# Fitting a nanobody to a DNA repair methyltransferase

How does a binder grip a surface where oily side chains lie among amides, charges and exposed backbone? It has to cover the oily parts while giving any polar group it buries a partner. Here the binder is a nanobody, and the target is methylated-DNA--[protein]-cysteine S-methyltransferase from Verrucomicrobiota. All structures are predicted, and every verdict on binding is computed from them, not measured.

Target sequence: MLCYDTYVLGNLTCTYVFTDVGLVSFEPEAKATKWRPSADWRRRLDDHFSGKSKLTDFDMAGTAFQKTVWRAIADIPRGETRTYTELAQIVGKPKAARAVASACAQNPLLFVIPCHRVVAKHGLGGYKYGTALKQQLLEQELC

Starting binder: DVQLQASGGGSVQAGGSLRLSCVASQNNINFFSLGWYRQVPGSQRERVALILLGKISYAGSVEGRFTISRDNAKNSIYLQMNNLKPEDSAVYYCRASSKTEYWGQGTQVTVSS

Predicted structure:
Amino acid sequence: MLCYDTYVLGNLTCTYVFTDVGLVSFEPEAKATKWRPSADWRRRLDDHFSGKSKLTDFDMAGTAFQKTVWRAIADIPRGETRTYTELAQIVGKPKAARAVASACAQNPLLFVIPCHRVVAKHGLGGYKYGTALKQQLLEQELC
Amino acid sequence: DVQLQASGGGSVQAGGSLRLSCVASQNNINFFSLGWYRQVPGSQRERVALILLGKISYAGSVEGRFTISRDNAKNSIYLQMNNLKPEDSAVYYCRASSKTEYWGQGTQVTVSS
Repeated sequence: MLCYDTYVLGNLTCTYVFTDVGLVSFEPEAKATKWRPSADWRRRLDDHFSGKSKLTDFDMAGTAFQKTVWRAIADIPRGETRTYTELAQIVGKPKAARAVASACAQNPLLFVIPCHRVVAKHGLGGYKYGTALKQQLLEQELC
Repeated sequence: DVQLQASGGGSVQAGGSLRLSCVASQNNINFFSLGWYRQVPGSQRERVALILLGKISYAGSVEGRFTISRDNAKNSIYLQMNNLKPEDSAVYYCRASSKTEYWGQGTQVTVSS
């Protein structure tokens, strides 16, 4: 059964969807969905974003490769980065850096899967919401 | 689409205070970040204060003296500037960023020694 709620990150209202397995989507838009409203995940998100605990329960739609990449991204600590090439090696597909970058662009769990922490060898690389935001997020995480 | 209107600038002697205001033309627009920037003629705009996902940061030169704040009911952000110095003289711009960035028109702050 699909449930949804909104979550406020300071000045941003997000919408997320979850099941009894885990988090399905987390998006930076305030929107109604047809799913059942449920506040059951609010504390988990509070704990995740405050650093008290880390979310691991995900129910993401995607290929096996995408899910492997997204779970590897979830393990990148705040204040650290990995290159696309390094992630390709971590997931056991060392020649797949381009496919890793494509998986980052398809991230269903914005901020929760911290794809802004995945960078090119010689620069930031791309980001779905612009490289200015990517840089600001990385700078904020170093403080 | 979204318009930002900055106000509250003026002239003040060193050690004085000013409060800048920035009003957005719409509420309900989700922004990733809200901030204040400043520019002197011939230089690039520099970030002074930022709210990013609810976390506040300041440029080192203003930390402890400036405070950014927000009033959702009035659709506004503010910059309280205390203990002003001549080097704080600039045009101050508010900025809001979503998928698109929006800038206020600027408000002049002049600090005399």

Residues are numbered sequentially along each chain, not by an antibody scheme. Every change is made in the binder, on the best design so far.

## 1. F32L, S33V and L53Y

In the binder's CDR1, Phe32 nestles among the target's Leu12, Pro28, Phe111, Tyr129 and Leu133, while Ser33 grazes Gln136. Leu53 in CDR2 rests on the target's Leu12 and Phe111. Would F32L, S33V and L53Y make the complex more or less stable?

Much less stable, by prediction, and no reliable pose emerges. Shrinking one oily contact while enlarging another may spoil the fit, though the three effects cannot be separated.

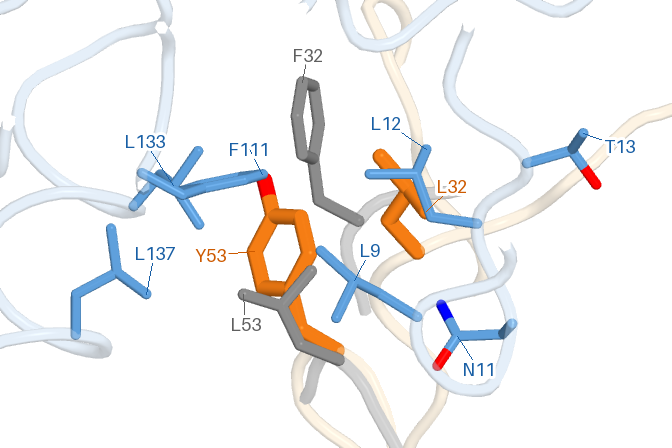
L53Y and F32L are laid onto the earlier pose, with old side chains gray, new ones orange and target residues, including Leu12, Phe111 and Leu133, blue. In every panel, a dashed line is a polar contact in that particular model; only those that persist from model to model count as bonds in the text.

## 2. N30H, G54R and K55D

The binder's Asn30 touches the target's Leu12 and Thr13, hydrogen-bonding to the latter's backbone. In CDR2, Gly54 skims target residues 9 to 11, and Lys55 lies against Gln140, near the like-charged Arg78. How do N30H, G54R and K55D affect recognition?

Predicted recognition suffers, and the placement becomes uncertain. Aspartate might suit the target's Arg78, but any benefit could be outweighed by replacing Asn30 or crowding the glycine's spot.

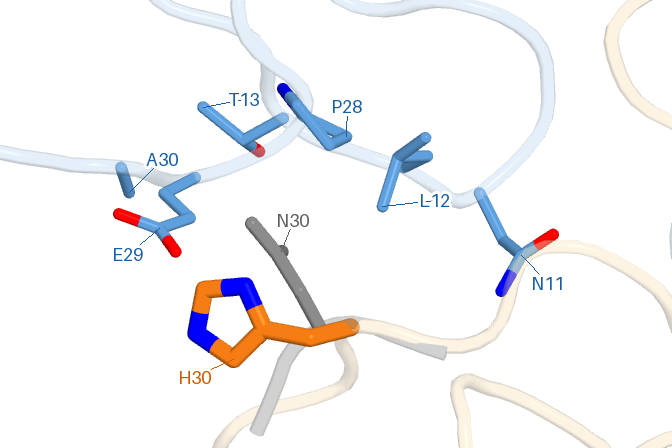
N30H is shown beside the target's Leu12, Thr13 and Pro28.

## 3. I29L, R95H and E101I

The binder's Ile29 (CDR1) and Glu101 (CDR3) make no lasting contact, and Arg95 (CDR3) only brushes the target's Gln136. Does a mutant with I29L, R95H and E101I bind more tightly?

Yes, it is predicted to bind far more tightly, and all three changes are kept. His95 hydrogen-bonds to the target's Gln136, Ile101 meets Ala132, and Leu29 grazes Asn11. The binder's Phe31 and Lys55 gain backbone hydrogen bonds with the target's Asn11 and Gln140, respectively, while its Arg47 loses a salt bridge to Glu139. Smaller or less charged side chains may sit better against the target's helix, but no single change can claim the gain.

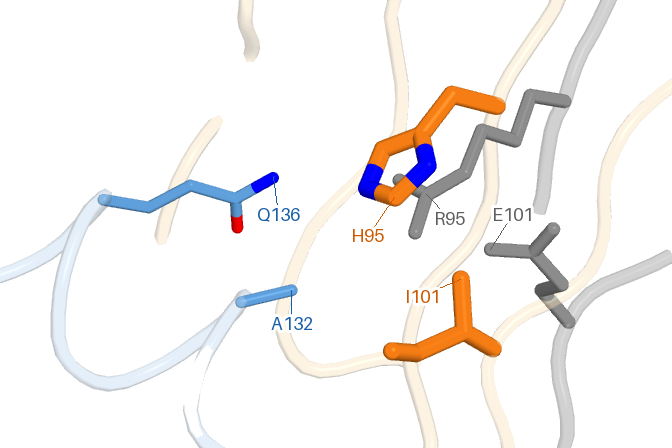
R95H and E101I appear with the target's Ala132 and Gln136.

## 4. L53F

The binder's Leu53 now packs against the target's Leu9 and Phe111. What would L53F do to the stability of the complex?

Computed stability falls sharply, leaving no trustworthy pose. Both side chains are hydrophobic, so shape is the likely problem: a rigid ring may not fit where leucine does. The tyrosine in mutant 1 is consistent with this.

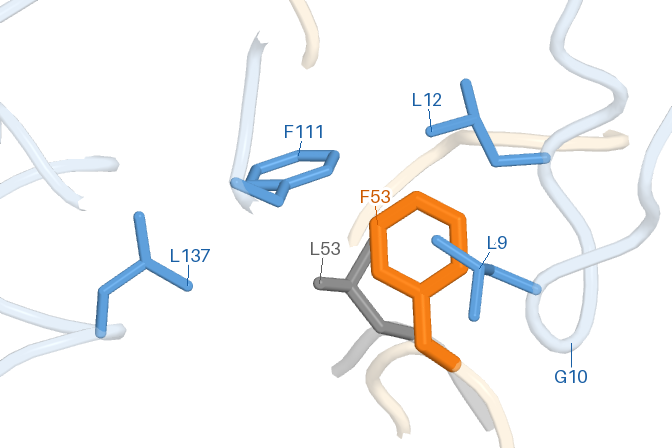
L53F is laid onto the earlier pose near the target's Leu9 and Phe111.

## 5. L53F and K55R

Close to Leu53 and its contacts with the target's Leu9 and Phe111, the binder's Lys55 makes a backbone hydrogen bond with Gln140. How is recognition affected when K55R accompanies L53F?

It is expected to suffer badly, again without a dependable pose. Arginine keeps the positive charge and offers no rescue. Since L53F alone does similar damage, we learn little about position 55.

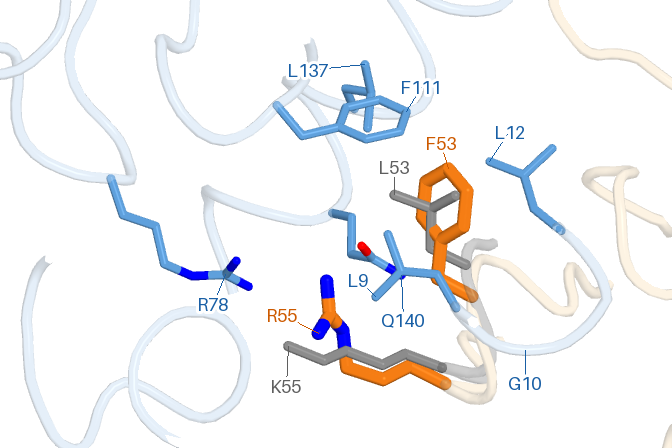
L53F and K55R are overlaid on the earlier pose with the target's Leu9, Arg78, Phe111 and Gln140.

## 6. F31L and S97I

The binder's Phe31 pairs backbone to backbone with the target's Asn11, and Ser97 in CDR3 just reaches Gln136. Do F31L and S97I tighten binding?

Yes, predicted binding is tighter, and both changes are carried forward. Leu31 pairs with the backbones of the target's Asn11 and Leu12, while Ile97 covers Ala132 and Leu133. Extended backbone pairing and added hydrophobic burial could each contribute.

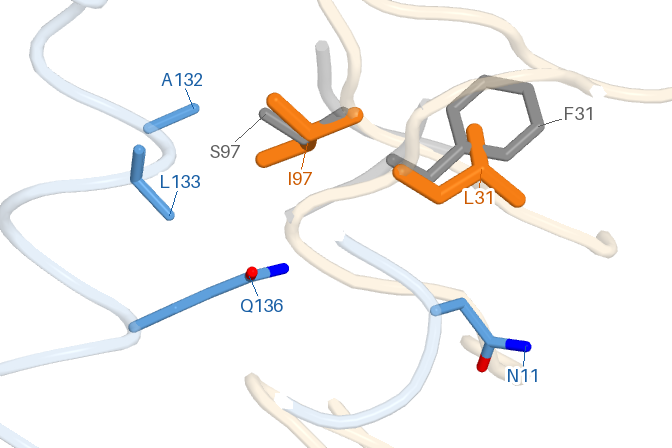
F31L and S97I are shown with the target's Asn11, Ala132 and Leu133.

## 7. L29Q, N30H and L52F

The binder's Leu29 skims the target's Asn11, and Asn30 touches Leu12 and bonds to the backbones of Thr13 and Pro28. Leu52 in CDR2 lies along the target's Gln136, Leu137 and Gln140, with a backbone hydrogen bond to the last. Would L29Q, N30H and L52F stabilize the complex?

No, the modelled complex is far less stable. The pose shifts, Gln29 finds no steady partner, and His30 keeps the bond to the target's Pro28 but not to Thr13. Phe52 reaches the target's Leu133 but loses its hydrogen bond. The binder's Leu31 trades its backbone pairing for a lesser link to Asn11, and Ser33 loses a bond to Gln136. Disrupted hydrogen bonding probably outweighs the new packing.

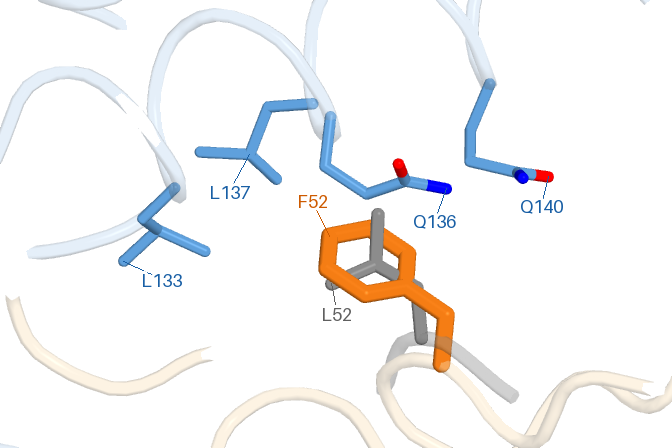
L52F appears against the target's Leu133, Gln136, Leu137 and Gln140.

## 8. N30L

The binder's Asn30 bridges the backbones of the target's Thr13 and Pro28 while touching Leu12. What does N30L alone mean for recognition?

Recognition is predicted to be much poorer. Leu30 packs on the target's Leu12 and Glu29, but its side chain cannot hydrogen-bond. The binder's Leu31 also loses its backbone pairing, and Leu53 leaves the target's Leu9. The asparagine amide apparently holds CDR1 in register, a job histidine also seems to do poorly.

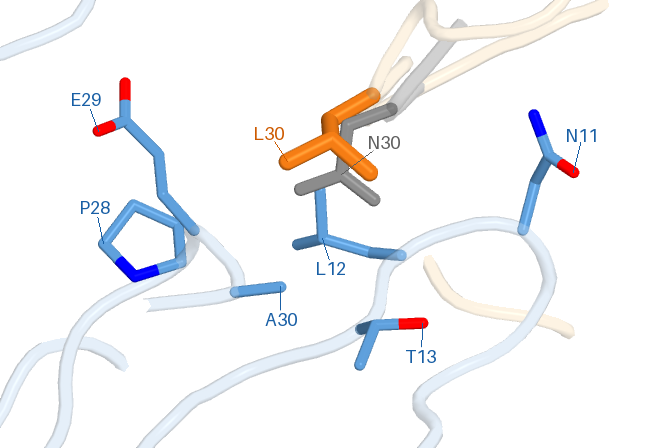
N30L is shown among the target's Leu12, Thr13, Pro28 and Glu29.

## 9. L31A and L52F

The binder's Leu31 pairs with the backbones of the target's Asn11 and Leu12, and Leu52 contacts Gln136, Leu137 and Gln140. Is binding tighter with L31A and L52F?

No, computed binding is weaker. Ala31 pairs only with the target's Asn11, and Phe52 again gains Leu133 at the cost of the bond to Gln140. The binder's Leu50, Leu53 and Ile97 each lose a packing contact. The ring may prop its neighbors away, although the alanine could also be responsible.

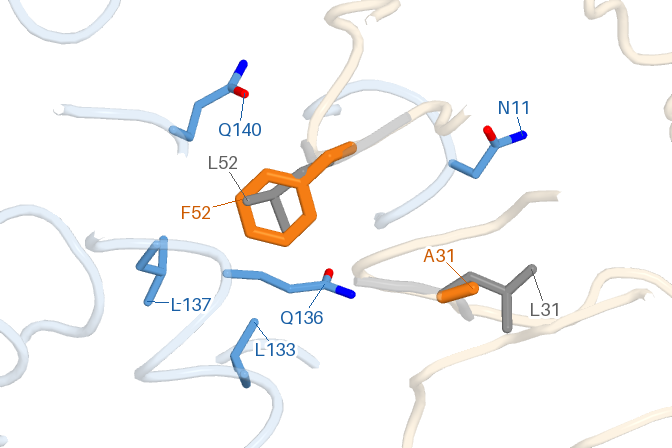
L52F and L31A appear with the target's Asn11, Leu133 and Gln140.

## 10. I97S and T100E

The binder's Ile97 covers the target's Ala132 and Leu133, whereas Thr100 has no regular partner. Would I97S and T100E leave the complex more or less stable?

Much less stable in the prediction, with no convincing pose. Serine presumably uncovers the oily patch. Earlier designs docked with Ser97, however, so the added charge may matter too.

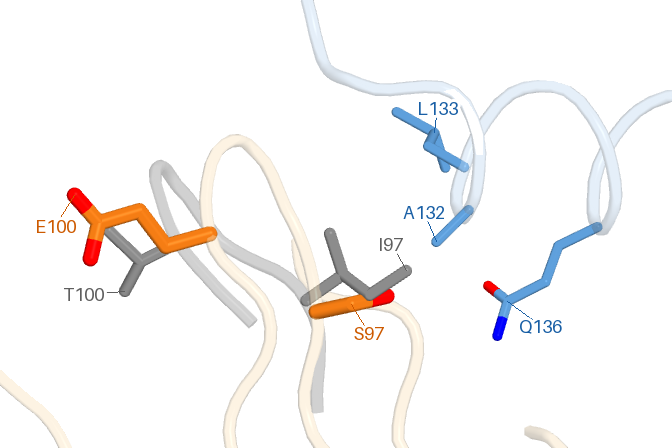
I97S and T100E are laid onto the earlier pose by the target's Ala132, Leu133 and Gln136.

## 11. N30I and F32V

The binder's Asn30 bonds to the target's backbone at Thr13 and Pro28, and Phe32 fills the hydrophobic cluster around Phe111. How well does the binder recognize its target after N30I and F32V?

Far less well, the modelling suggests, and its position is unresolved. Isoleucine lacks the amide and valine is much smaller than the ring, so two anchors are probably weakened at once.

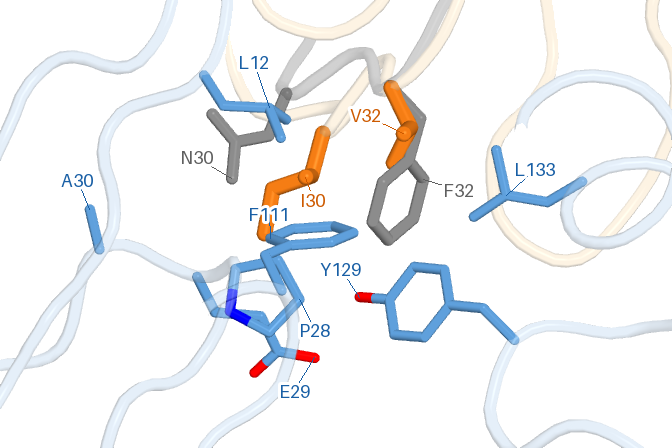
F32V and N30I are shown with the target's Leu12, Pro28, Phe111 and Tyr129.

## 12. F32I, L52F and L53F

The binder's Phe32 and Leu53 both touch the target's Phe111, while Leu52 follows the helix from Gln136 to Gln140. Do F32I, L52F and L53F give tighter binding?

No, expected binding is far weaker, and no credible pose forms. All three positions stay hydrophobic, which again points to shape, but L53F alone could account for the loss.

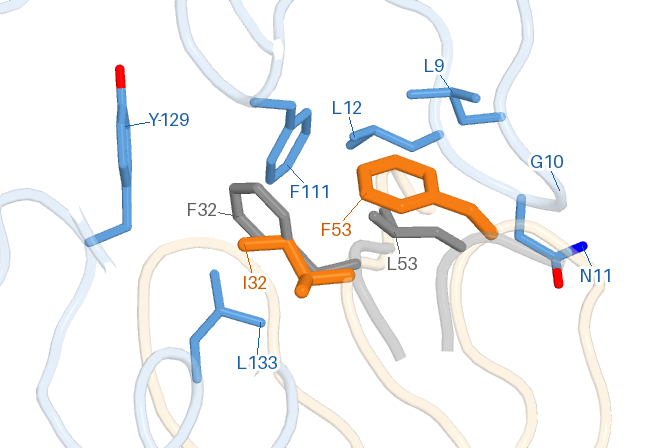
F32I and L53F are overlaid on the earlier pose near the target's Leu9, Phe111 and Tyr129.

## 13. G54P and H95K

The binder's Gly54 lightly touches the target's Leu9 and Gly10, and His95 now only grazes Gln136. How would G54P and H95K alter stability?

Predicted stability drops steeply, and the docking is unreliable. These faint contacts explain little. Proline may distort the CDR2 turn, or lysine may bring an unpaired charge to the interface.

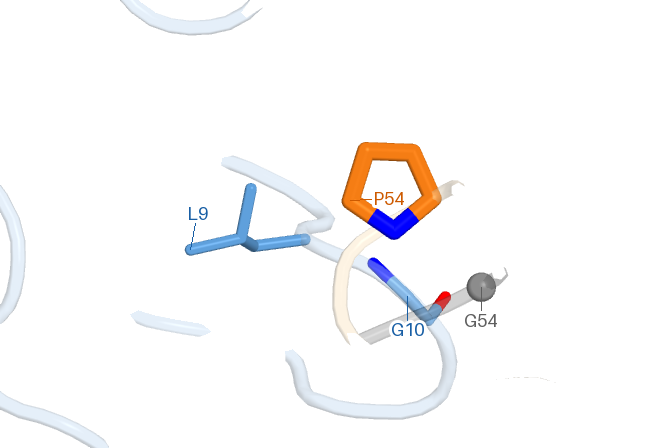
G54P appears beside the target's Leu9 and Gly10.

## 14. S33F and I97K

The binder's Ser33 hydrogen-bonds to the target's Gln136, and Ile97 rests on Ala132 and Leu133. What happens to recognition with S33F and I97K?

It deteriorates greatly in the model, which yields no settled pose. Either mismatch could be the cause: a bulky ring replaces a small hydroxyl, and a charge replaces an oily contact.

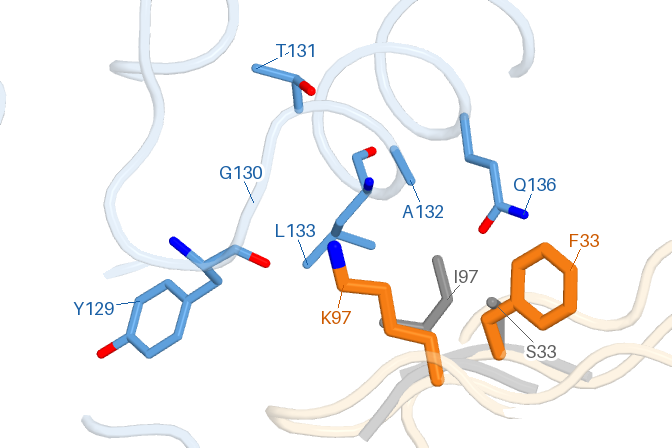
I97K and S33F are laid onto the earlier pose near the target's Ala132, Leu133 and Gln136.

## 15. L34S and I101F

The binder's Leu34 packs against the target's Asn11, and Ile101 now makes only glancing contact with Ala132. Does the mutant with L34S and I101F bind more tightly?

No, predicted binding is essentially unchanged, so neither change is kept. Ser34 lets go of the target's Asn11, the binder's Leu31 packs there instead, and Phe101 still only brushes Ala132. Both positions may be tolerant, or their effects may cancel.

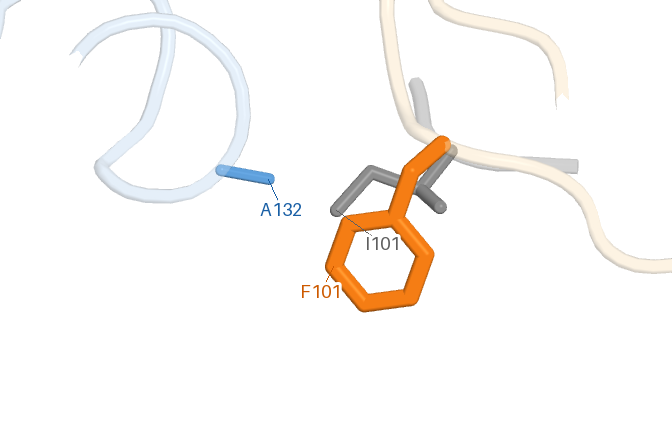
I101F is shown next to the target's Ala132.

## 16. L34T

The binder's Leu34 still leans on the target's Asn11. Would L34T make the complex more or less stable?

More stable, by prediction, and the change is kept. Thr34 has no steady target contact, so its contacts do not explain the gain. A smaller residue may let CDR1 settle around the target's Asn11, though serine brought no net gain when paired with I101F.

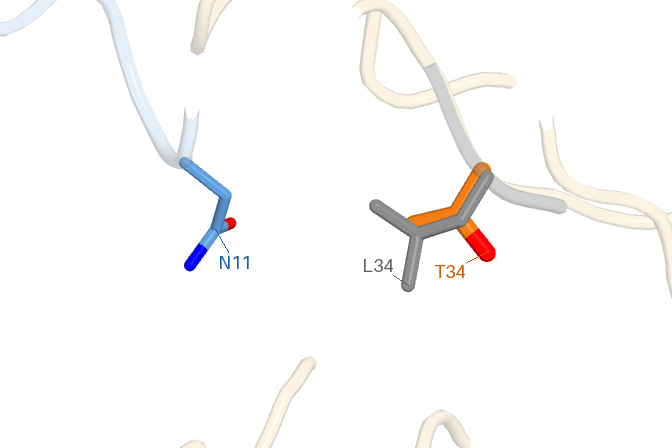
L34T appears with the target's Asn11.

## What this target wants

The best design overall is mutant 16, which carries I29L, F31L, L34T, R95H, S97I and E101I. Its interface is modelled with confidence, and it is predicted to bind far better than the starting nanobody.

Final binder: DVQLQASGGGSVQAGGSLRLSCVASQNNLNLFSTGWYRQVPGSQRERVALILLGKISYAGSVEGRFTISRDNAKNSIYLQMNNLKPEDSAVYYCHAISKTIYWGQGTQVTVSS

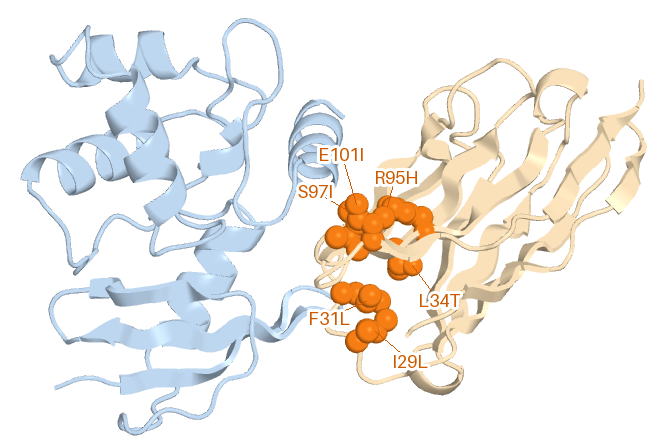
The whole final complex shows the target in pale blue, the binder in pale orange and the changed side chains as orange spheres.

The predictions favor hydrophobic side chains of particular shapes: the binder's Phe32 in the cluster around the target's Phe111, Leu53 against Leu9 and Phe111, Leu52 along the helix, and Ile97 over Ala132 and Leu133.

They also favor well-placed hydrogen bonds. The binder's Asn30 engages the backbones of the target's Thr13 and Pro28, and Leu31 pairs with that of Asn11, with the small Thr34 nearby. The binder's Arg70 and Asn72 also bond to Asn11, while its Ser33, Tyr37 and His95 converge on the target's Gln136. Its Arg47 regains the salt bridge to Glu139.

The clearest things to avoid are an aromatic ring at binder position 53 and loss of the amide at 30, each tested by a single change. The predictions also discourage a smaller residue at 32, a ring at 33 or 52, a polar residue at 97 and replacement of Gly54, although these were tested only alongside other changes.